Side-chain choices for a minibinder against a Helicobacter DUF3972 protein

This site on a Helicobacter DUF3972 domain-containing protein posed a problem of mixed chemistry. Its helices and loop presented leucines and isoleucines interspersed with charged and polar groups, so a 68-residue, two-helix minibinder had to cover greasy surface without leaving buried charges unpaired.

Target sequence: MHQLINLDHFSALTNITKEELDSKLIHEYSGEKFIHPIDAINIFLQKIDNQLLAIDMNGNILEPIFLEKTIQTITFFYETLLKNKTEASTDIIQENQLLKNTLVSLQEECQTYQLQIQNLQKEVDKKNEEIEFLQRKYKLMWGKVSNIGGIKD

Starting binder: MEEVLKKLIKFLRKIADKMSEGFDRFPKKPPSDPDGKPFAIEFFFKYYIPNRPRLFALLRMFEEFAKE

Structure prediction before any mutation:
């Protein structure tokens, strides 16, 4: 593993401060501080598992910001690990693999959307039937009112 | 390395499962309060759809990465 993660960048992504880190994990080069990707991932996972456990124990759902930040951070870790592994390989291979996997995932999500659209169409059809029923009921009620109150003048 | 990848894969599966549970928990009717929980439909289109394919792509990519 050649590339290290800038400590300031890691802290910004994870909200893990320098004080929370073992000083043995911090490396300094040219006045900047760094952390090995393996160590960064282990520390992040320890923190985030605790946060997820607290969410589960309280019966809460995932907050949108938490989800976006987590995906962003893990994507960064993947890109870092991939660069270390494929330093002798081309960036085009990395991009091709990412696009291929995203395409497959999108195809699967499209199938899920089709099922949801079918269910929503059924719900709309049911509501339209209810509206038609209520409209007939009001029409009949107005007919009764007109007959009863249809005394001329 | 291999241990870290297994932890990442396990964590991503937890997140994916938790996202699926979140859809069923949101109210189906609009809240009267602007700070209320989003509707299940709104949650689905704003959070689930943009993020779930990325999670599964990451999961798939880490699984392939771990095989090497």
């Amino acid at each position: 593993m050649h590339q290290l993660i800038n400590l300031d960048h890691f802290s910004a992504l994870t909200n893990i401060t320098k004080e929370e880190l073992d000083s043995k994990l911090i490396h300094e080069y040219s006045g900047e501080k760094f952390i090995h990707p393996i160590d960064a991932i282990n520390i992040f996972l320890q923190k985030i598992d605790n946060q997820l456990l607290a969410i589960d124990m309280n019966g809460n759902i995932l907050e949108p910001i938490f989800l976006e930040k987590t995906i962003q951070t893990i994507t960064f870790f993947y890109e870092t690990l991939l660069k270390n592994k494929t330093e002798a390989s081309t960036d085009i291979i990395q991009e091709n693999q990412l696009l291929k996997n995203t395409l497959v995932s999108l195809q699967e999500e499209c199938q899920t959307y089709q099922l949801q659209i079918q269910n929503l169409q059924k719900e709309v059809d049911k509501k339209n039937e209810e509206i038609e029923f209520l409209q007939r009921k009001y029409k009949l009620m107005w007919g009764k009112v007109s007959n009863i109150g249809g005394i001329k003048d | 390395m291999e241990e870290v990848l297994k932890k990442l894969i396990k964590f991503l599966r937890k997140i994916a499962d938790k996202m699926s549970e979140g859809f069923d928990r949101f109210p189906k009717k609009p809240p009267s309060d602007p700070d209320g929980k989003p509707f299940a439909i709104e949650f689905f289109f704003k959070y689930y759809i943009p993020n779930r394919p990325r999670l599964f792509a990451l999961l798939r990519m880490f699984e392939e990465f771990a095989k090497e």

All structures here were modeled, and every effect on binding is a prediction rather than a measurement. Each variant was compared with the template, meaning the best design up to then. Mutations are always in the binder.

The first variant was Leu8→Arg/Arg25→Lys. Leu8 had rested on target Ile41 and Leu45, while Arg25 lay against target Ile61 and hydrogen-bonded to the backbone of target Gly59. The predicted hold was far looser than the template's, with no reliable binding position. A charge among hydrophobic residues was a plausible cause, as was losing arginine's hydrogen-bonding group.

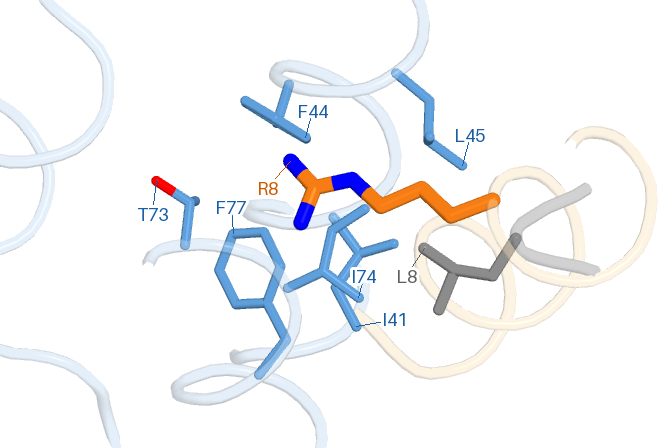
Leu8→Arg overlaid on the earlier pose near target Ile41, Leu45 and Ile74, with the old side chain gray, the new one orange and target residues blue. In every panel, a dashed line is a polar contact in that particular model; some don't hold up in repeat predictions, and the text doesn't count them.

Arg54→Tyr/Leu55→Ala changed two second-helix residues that leaned on target Ile71. The modeled complex became less stable and its geometry uncertain. Alanine may have left Ile71 poorly covered, though the tyrosine could also have been responsible.

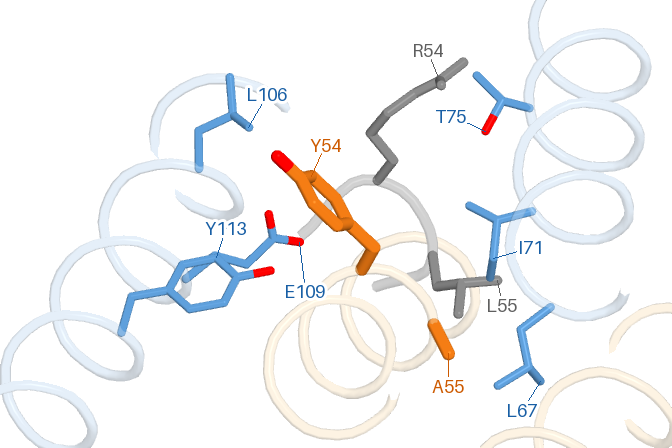
Arg54→Tyr/Leu55→Ala near target Leu67, Ile71 and Thr75.

In Met1→Ile/Phe62→Val, the methionine had touched target Met1, Ile38 and Leu81, and the phenylalanine target Ile74 and Tyr78. The pair was expected to weaken the complex, and no dependable pose emerged. Both replacements were hydrophobic but shorter and β-branched, so they may have lacked the reach.

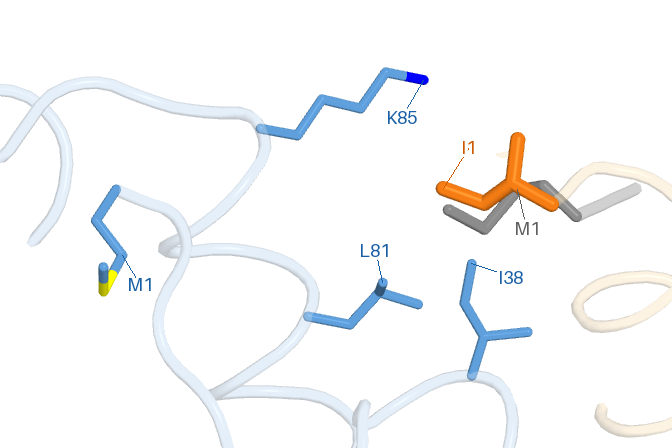
Met1→Ile near target Met1, Ile38 and Leu81.

Next came Leu8→Phe/Phe44→Trp/Tyr47→His/Phe65→Gln. Leu8 had met target Ile41 and Leu45, Phe44 target Tyr113, and Tyr47 target Pro64. Phe65 had covered target Tyr78, Leu81, Leu82 and Lys85. In silico, affinity declined, and the binder could not be placed with confidence. Crowding at position 8 or a polar amide at 65 could have contributed.

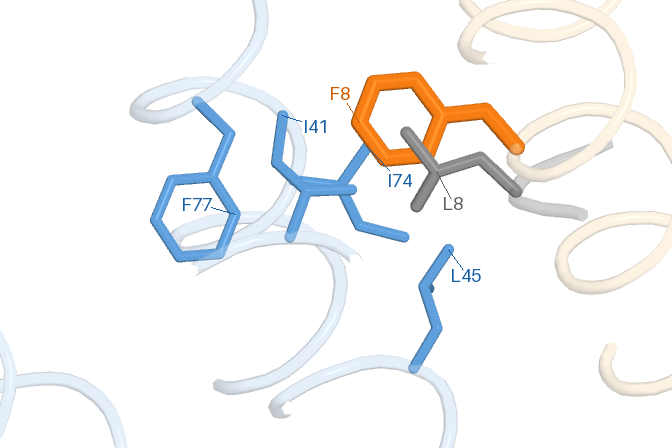
Leu8→Phe near target Ile41, Leu45, Ile74 and Phe77.

Ile49→Leu altered a residue lying against target Tyr113. The computed hold was neither firmer nor looser, and the template stayed. Leucine kept the contact and added a hydrogen bond to Tyr113 through its backbone, so the two isomers seemed interchangeable here.

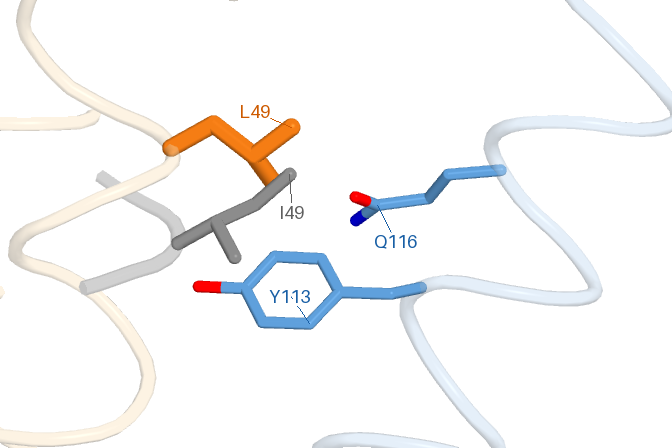
Ile49→Leu near target Tyr113 and Gln116.

Leu5→Gln replaced a residue that only grazed target Leu81. With it, the complex was predicted to be less stable, and the pose was unresolved. So faint a contact did not explain this; the leucine may have supported the binder's own fold.

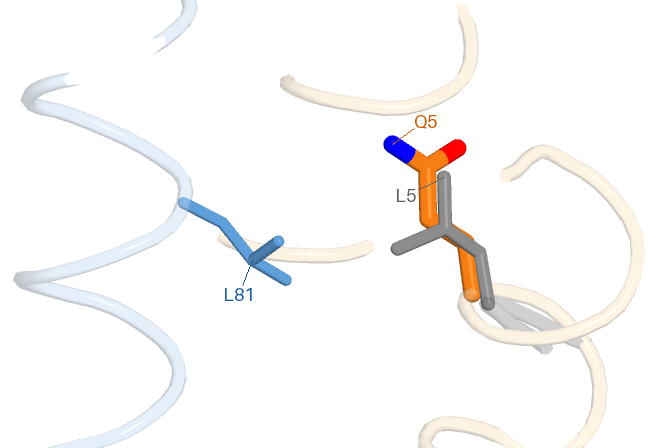
Leu5→Gln near target Leu81.

Leu8→Val/Met61→Lys changed the leucine on target Ile41 and Leu45 and a methionine touching target Tyr78, Leu98 and Asn101. The pair was expected to strengthen the complex and became the template. The binder shifted, leaving Val8 just brushing target Ile41, Leu45 and Ile74, and Lys61 against Tyr78. Binder Phe65 lost its backbone hydrogen bond to target Lys85. Thinner contacts were no obvious reason for a gain, but the binder may have seated better overall.

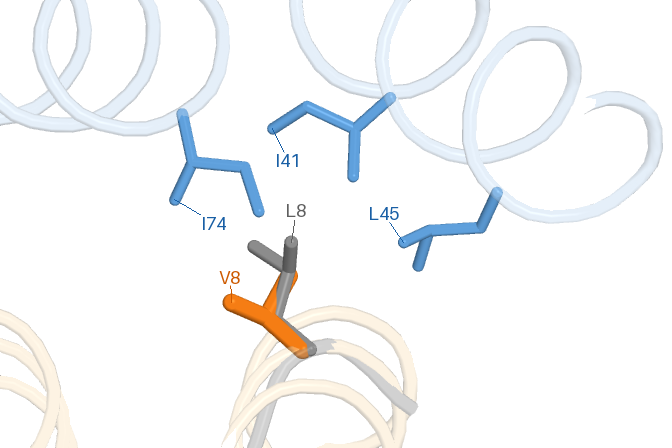
Leu8→Val near target Ile41, Leu45 and Ile74.

Arg25→Lys/Lys61→Arg/Phe62→Lys/Glu68→Arg followed. Arg25 had engaged target Gly59 and Ile61, Lys61 target Tyr78, and Phe62 target Ile74 and Tyr78, while binder Glu68 formed a salt bridge with target Lys85. Modeled affinity fell sharply, with no credible pose. Likely liabilities included a charge in place of the Phe62 ring and an arginine facing the like-charged Lys85.

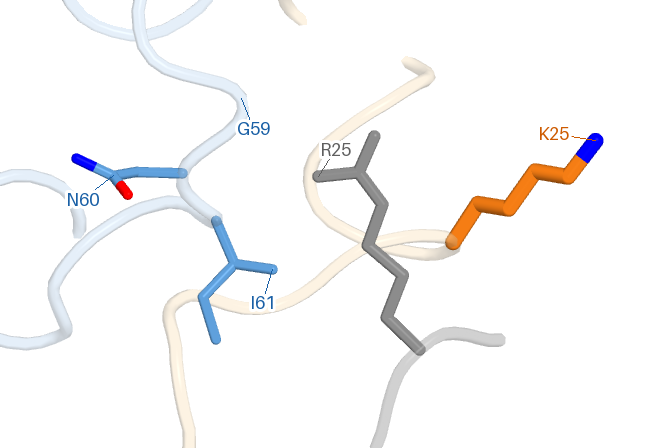
Arg25→Lys overlaid on the earlier pose near target Gly59, Asn60 and Ile61.

In Lys18→Pro/Phe26→Trp/Leu58→Arg/Phe65→Tyr, Lys18 had paired with target Asp56 and Phe26 had touched target Ile61. Leu58 had covered target Ile71, Ile74 and Thr75, and Phe65 the patch around target Tyr78. The predicted hold was much looser, and the placement unreliable. Proline would remove a salt bridge and probably distort the first helix, while arginine at 58 would push charge into a largely nonpolar surface.

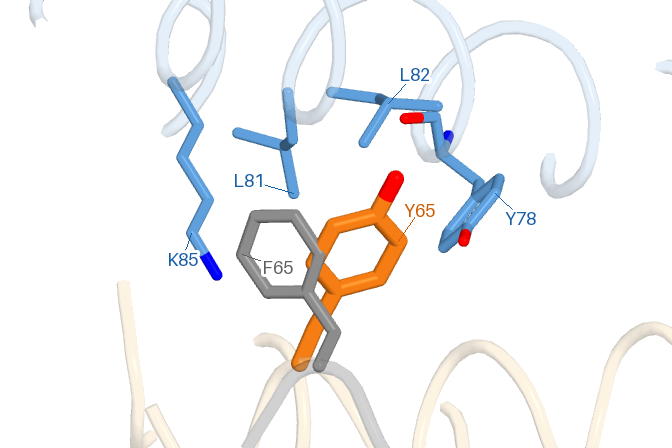
Phe65→Tyr overlaid on the earlier pose near target Tyr78, Leu81, Leu82 and Lys85.

Pro50→Arg changed a second-helix residue without consistent target contact. The computed complex became more stable, and the mutation was carried forward. Arginine made no consistent contact at this stage either. Removing proline may have regularized the helix, and a positive charge may have suited the nearby target Glu68.

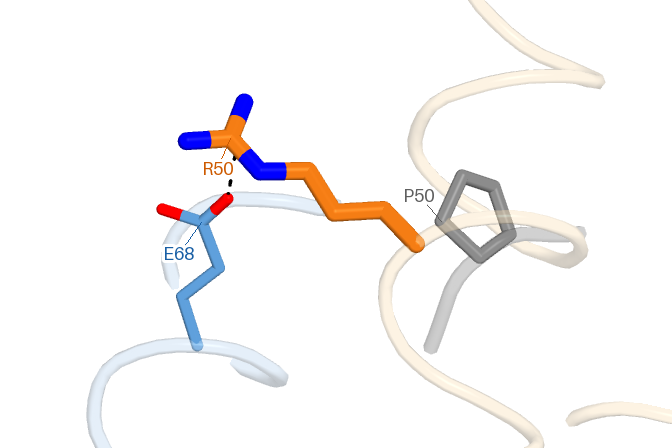
Pro50→Arg near target Glu68, with the old binder overlaid on the new pose.

Ile15→Leu/Glu68→Asn altered the isoleucine on target Leu52 and Leu62 and the glutamate paired with target Lys85. This was expected to strengthen the complex, giving a new template. Leu15 now met target Leu62 and Leu67, and Asn68 only skimmed Lys85. Binder Phe11 gained contact with target Asp49, while hydrogen bonds from binder Lys7 to target Asn42 and binder Arg25 to target Asn60 disappeared. Leucine's shape or helix preference may have helped, and the terminal salt bridge appeared dispensable.

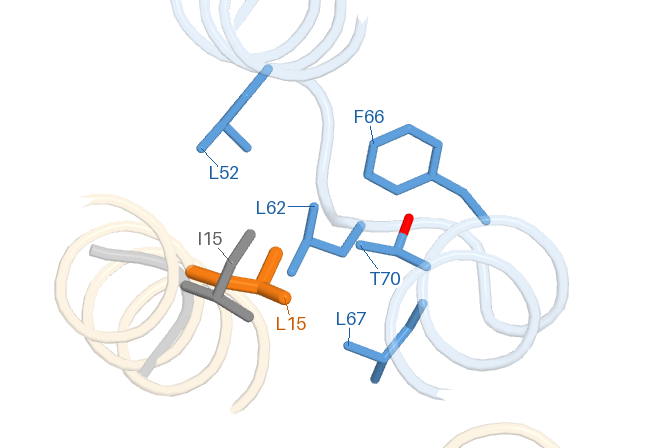
Ile15→Leu near target Leu52, Leu62 and Leu67.

In Tyr48→Phe/Phe65→Asp, Tyr48 had lain against target Leu62 and Leu67 and hydrogen-bonded to the Leu62 backbone. Phe65 had covered target Tyr78, Leu81, Leu82 and Lys85. In silico, affinity dropped steeply, and no trustworthy pose remained. Losing the tyrosine hydroxyl and putting a carboxylate on a greasy patch could each have been costly.

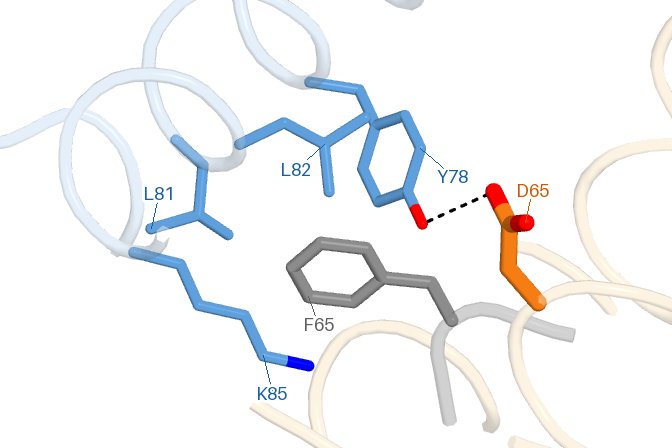
Phe65→Asp near target Tyr78, Leu81, Leu82 and Lys85.

Phe26→Ile changed a loop residue that by then scarcely reached target Ile61. The predicted hold was about the same, and the template was retained. Isoleucine made no lasting contact, suggesting that the ring had contributed little.

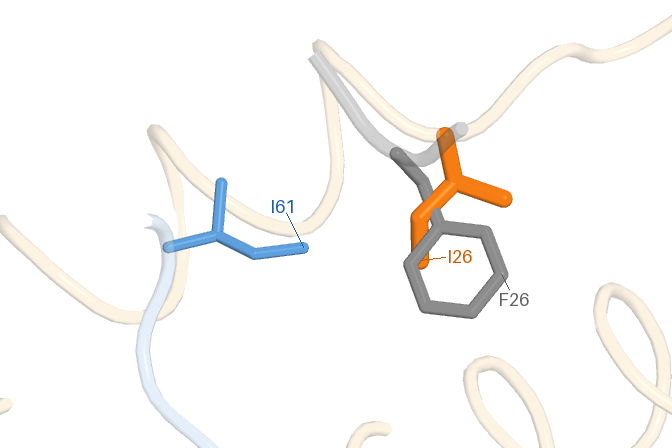
Phe26→Ile near target Ile61.

Tyr47→Asn/Tyr48→Trp/Asn51→Lys/Phe62→Asp came next. Tyr47 had touched target Pro64 and hydrogen-bonded to target Glu68, and Tyr48 had bonded to the backbone of target Leu62. Asn51 had met target Leu67, Glu68 and Ile71, and Phe62 target Ile74 and Tyr78. The modeled complex was far less stable, with no well-defined arrangement. Tryptophan could not reproduce the tyrosine hydroxyl, and new charges at 51 and 62 probably sat badly against hydrophobic neighbors.

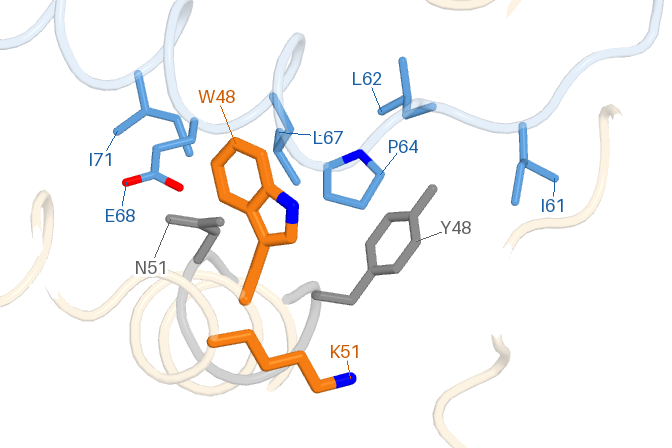
Tyr48→Trp and Asn51→Lys overlaid on the earlier pose near target Leu62, Pro64, Leu67, Glu68 and Ile71.

Gly22→Ser/Tyr47→Asp/Asn51→Leu/Phe65→Leu changed a glycine that grazed target Ile61, the Tyr47 and Asn51 just described, and the ring beside target Tyr78. The set was expected to strengthen the complex and became the template. Ser22 hydrogen-bonded to the backbone of target Leu62, and Leu51 spanned target Pro64, Leu67, Glu68 and Ile71. Asp47 kept only the Pro64 contact, while Leu65 rested on Tyr78 and retained a backbone hydrogen bond to target Lys85.

Binder Lys7 and Arg25 regained their lost hydrogen bonds, binder Leu15 traded target Leu62 for Leu52, and binder Phe11 and Lys18 drew away from target Asp49 and Leu62, respectively. The serine's bond and the greasier surface at 51 were plausible contributors, though no mutation was tested alone.

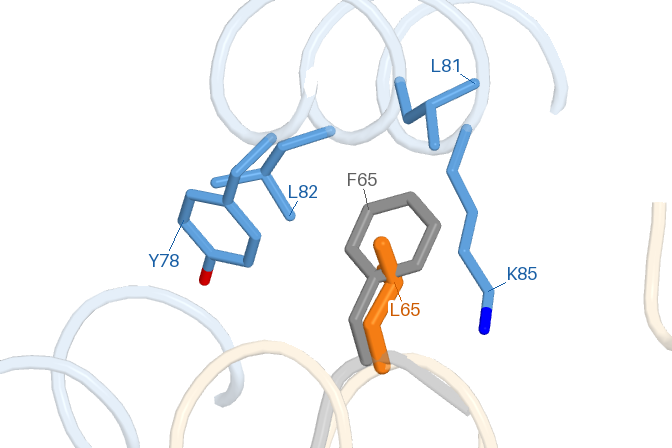
Phe65→Leu near target Tyr78, Leu81, Leu82 and Lys85, with the old binder overlaid on the new pose.

Ile49→Arg/Arg60→Asn replaced two residues that no longer contacted the target regularly. Computed affinity was on par with the template's, so neither was kept. The new side chains also stayed clear of the target, which probably explained the tolerance despite small contact shifts elsewhere.

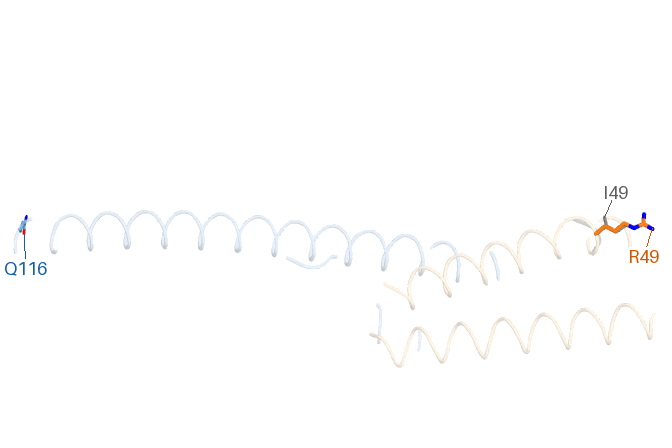
Ile49→Arg near target Gln116.

Lys29→Leu changed a loop residue with no persistent target contact. The predicted hold was neither firmer nor looser, and the template stood. Leucine found no partner either, so the added hydrophobicity apparently had nothing to cover.

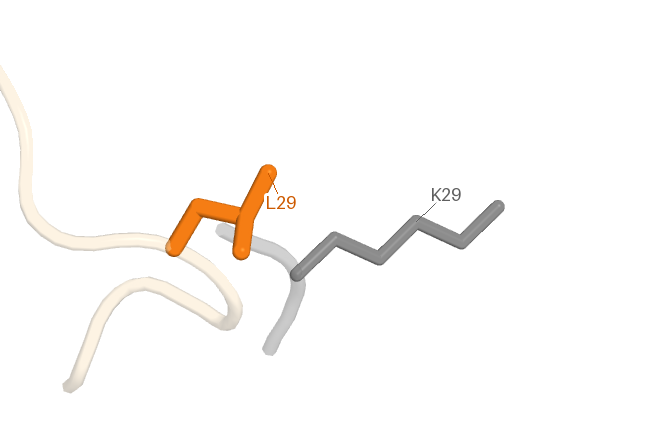
Lys29→Leu with the old binder overlaid on the new pose and no target residue close enough to draw.

Phe11→Thr replaced a ring touching target Leu45, Ile48, Leu52, Thr70 and Ile74. The modeled complex was about as stable as before, and Phe11 stayed. Threonine reached only Leu45 and Ile48, and binder Glu21 came near the like-charged target Asp56, but binder Leu15 and Lys18 gained contact with target Leu62. That adjustment may have compensated; either way, a broad contact had not made the ring essential.

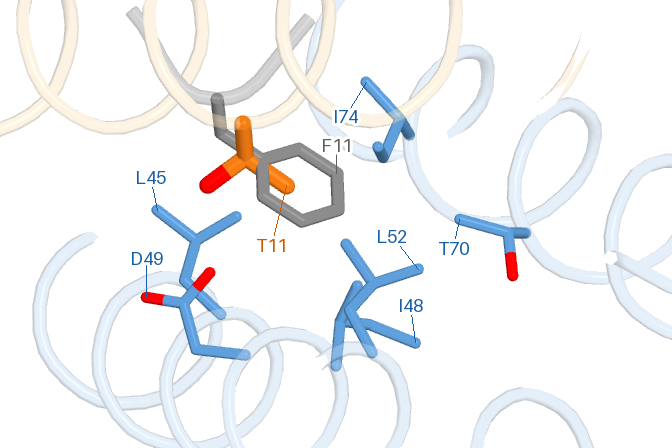
Phe11→Thr near target Leu45, Ile48, Leu52, Thr70 and Ile74.

Met19→Ile changed a first-helix residue lying on target Leu67. It was expected to weaken the complex and was not kept. Isoleucine still touched Leu67, although binder Phe44 lost contact with target Glu63. A stiff β-branched side chain may have fitted the helix and its neighbors less well than flexible methionine.

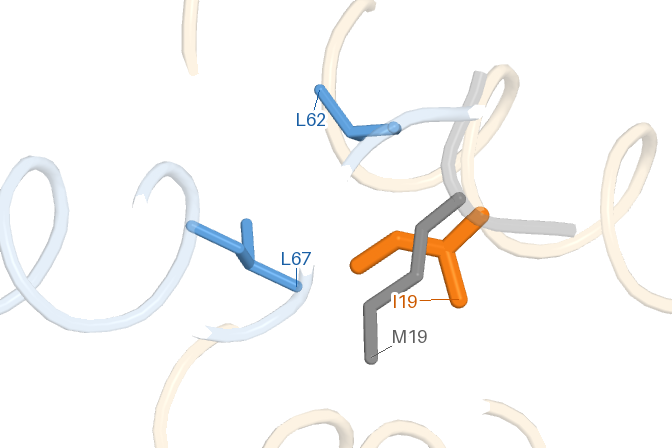
Met19→Ile near target Leu62 and Leu67.

The best design overall carried Leu8→Val/Ile15→Leu/Gly22→Ser/Tyr47→Asp/Pro50→Arg/Asn51→Leu/Met61→Lys/Phe65→Leu/Glu68→Asn. It was predicted to bind far better than the starting design, with a confidently modeled interface.

Final binder: MEEVLKKVIKFLRKLADKMSESFDRFPKKPPSDPDGKPFAIEFFFKDYIRLRPRLFALLRKFEELAKN

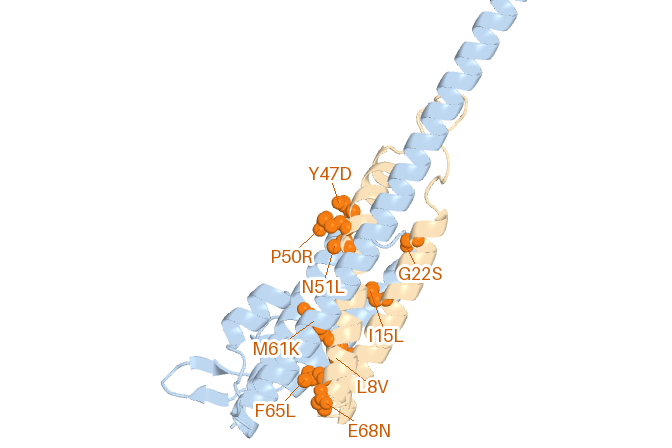
The final complex, with the target pale blue, the binder pale orange and side chains that differ from the start shown as orange spheres.

The predictions favored a hydrophobic face across both binder helices. On the first, Leu15 and Met19 covered target Leu52 and Leu67, and position 11 covered target Leu45 and Ile48 with either phenylalanine or threonine. On the second, Leu51, Leu55, Leu58, Phe62 and Leu65 followed the target from Pro64 through Ile71 and Ile74 to Tyr78. At position 8, only valine appeared in an improved variant.

Around that face, the models favored polar groups with specific partners. Binder Ser22 and Tyr48 hydrogen-bonded to the backbone of target Leu62, and binder Arg25 to that of target Gly59 and Asn60. Binder Lys14 and Lys18 paired with target Asp49 and Asp56, and in the final model binder Arg50 and Arg54 both paired with target Glu68. Binder positions 26, 29, 49 and 60 tolerated substitution.

The clearest things to avoid, each predicted from a single mutation, were glutamine at binder position 5, isoleucine at 19 and proline rather than arginine at 50. With less certainty, because the mutations came in groups, the predictions also argued against charges at 8, 58, 62 or 65, proline at 18, and replacing Arg25, Tyr48 or Phe62.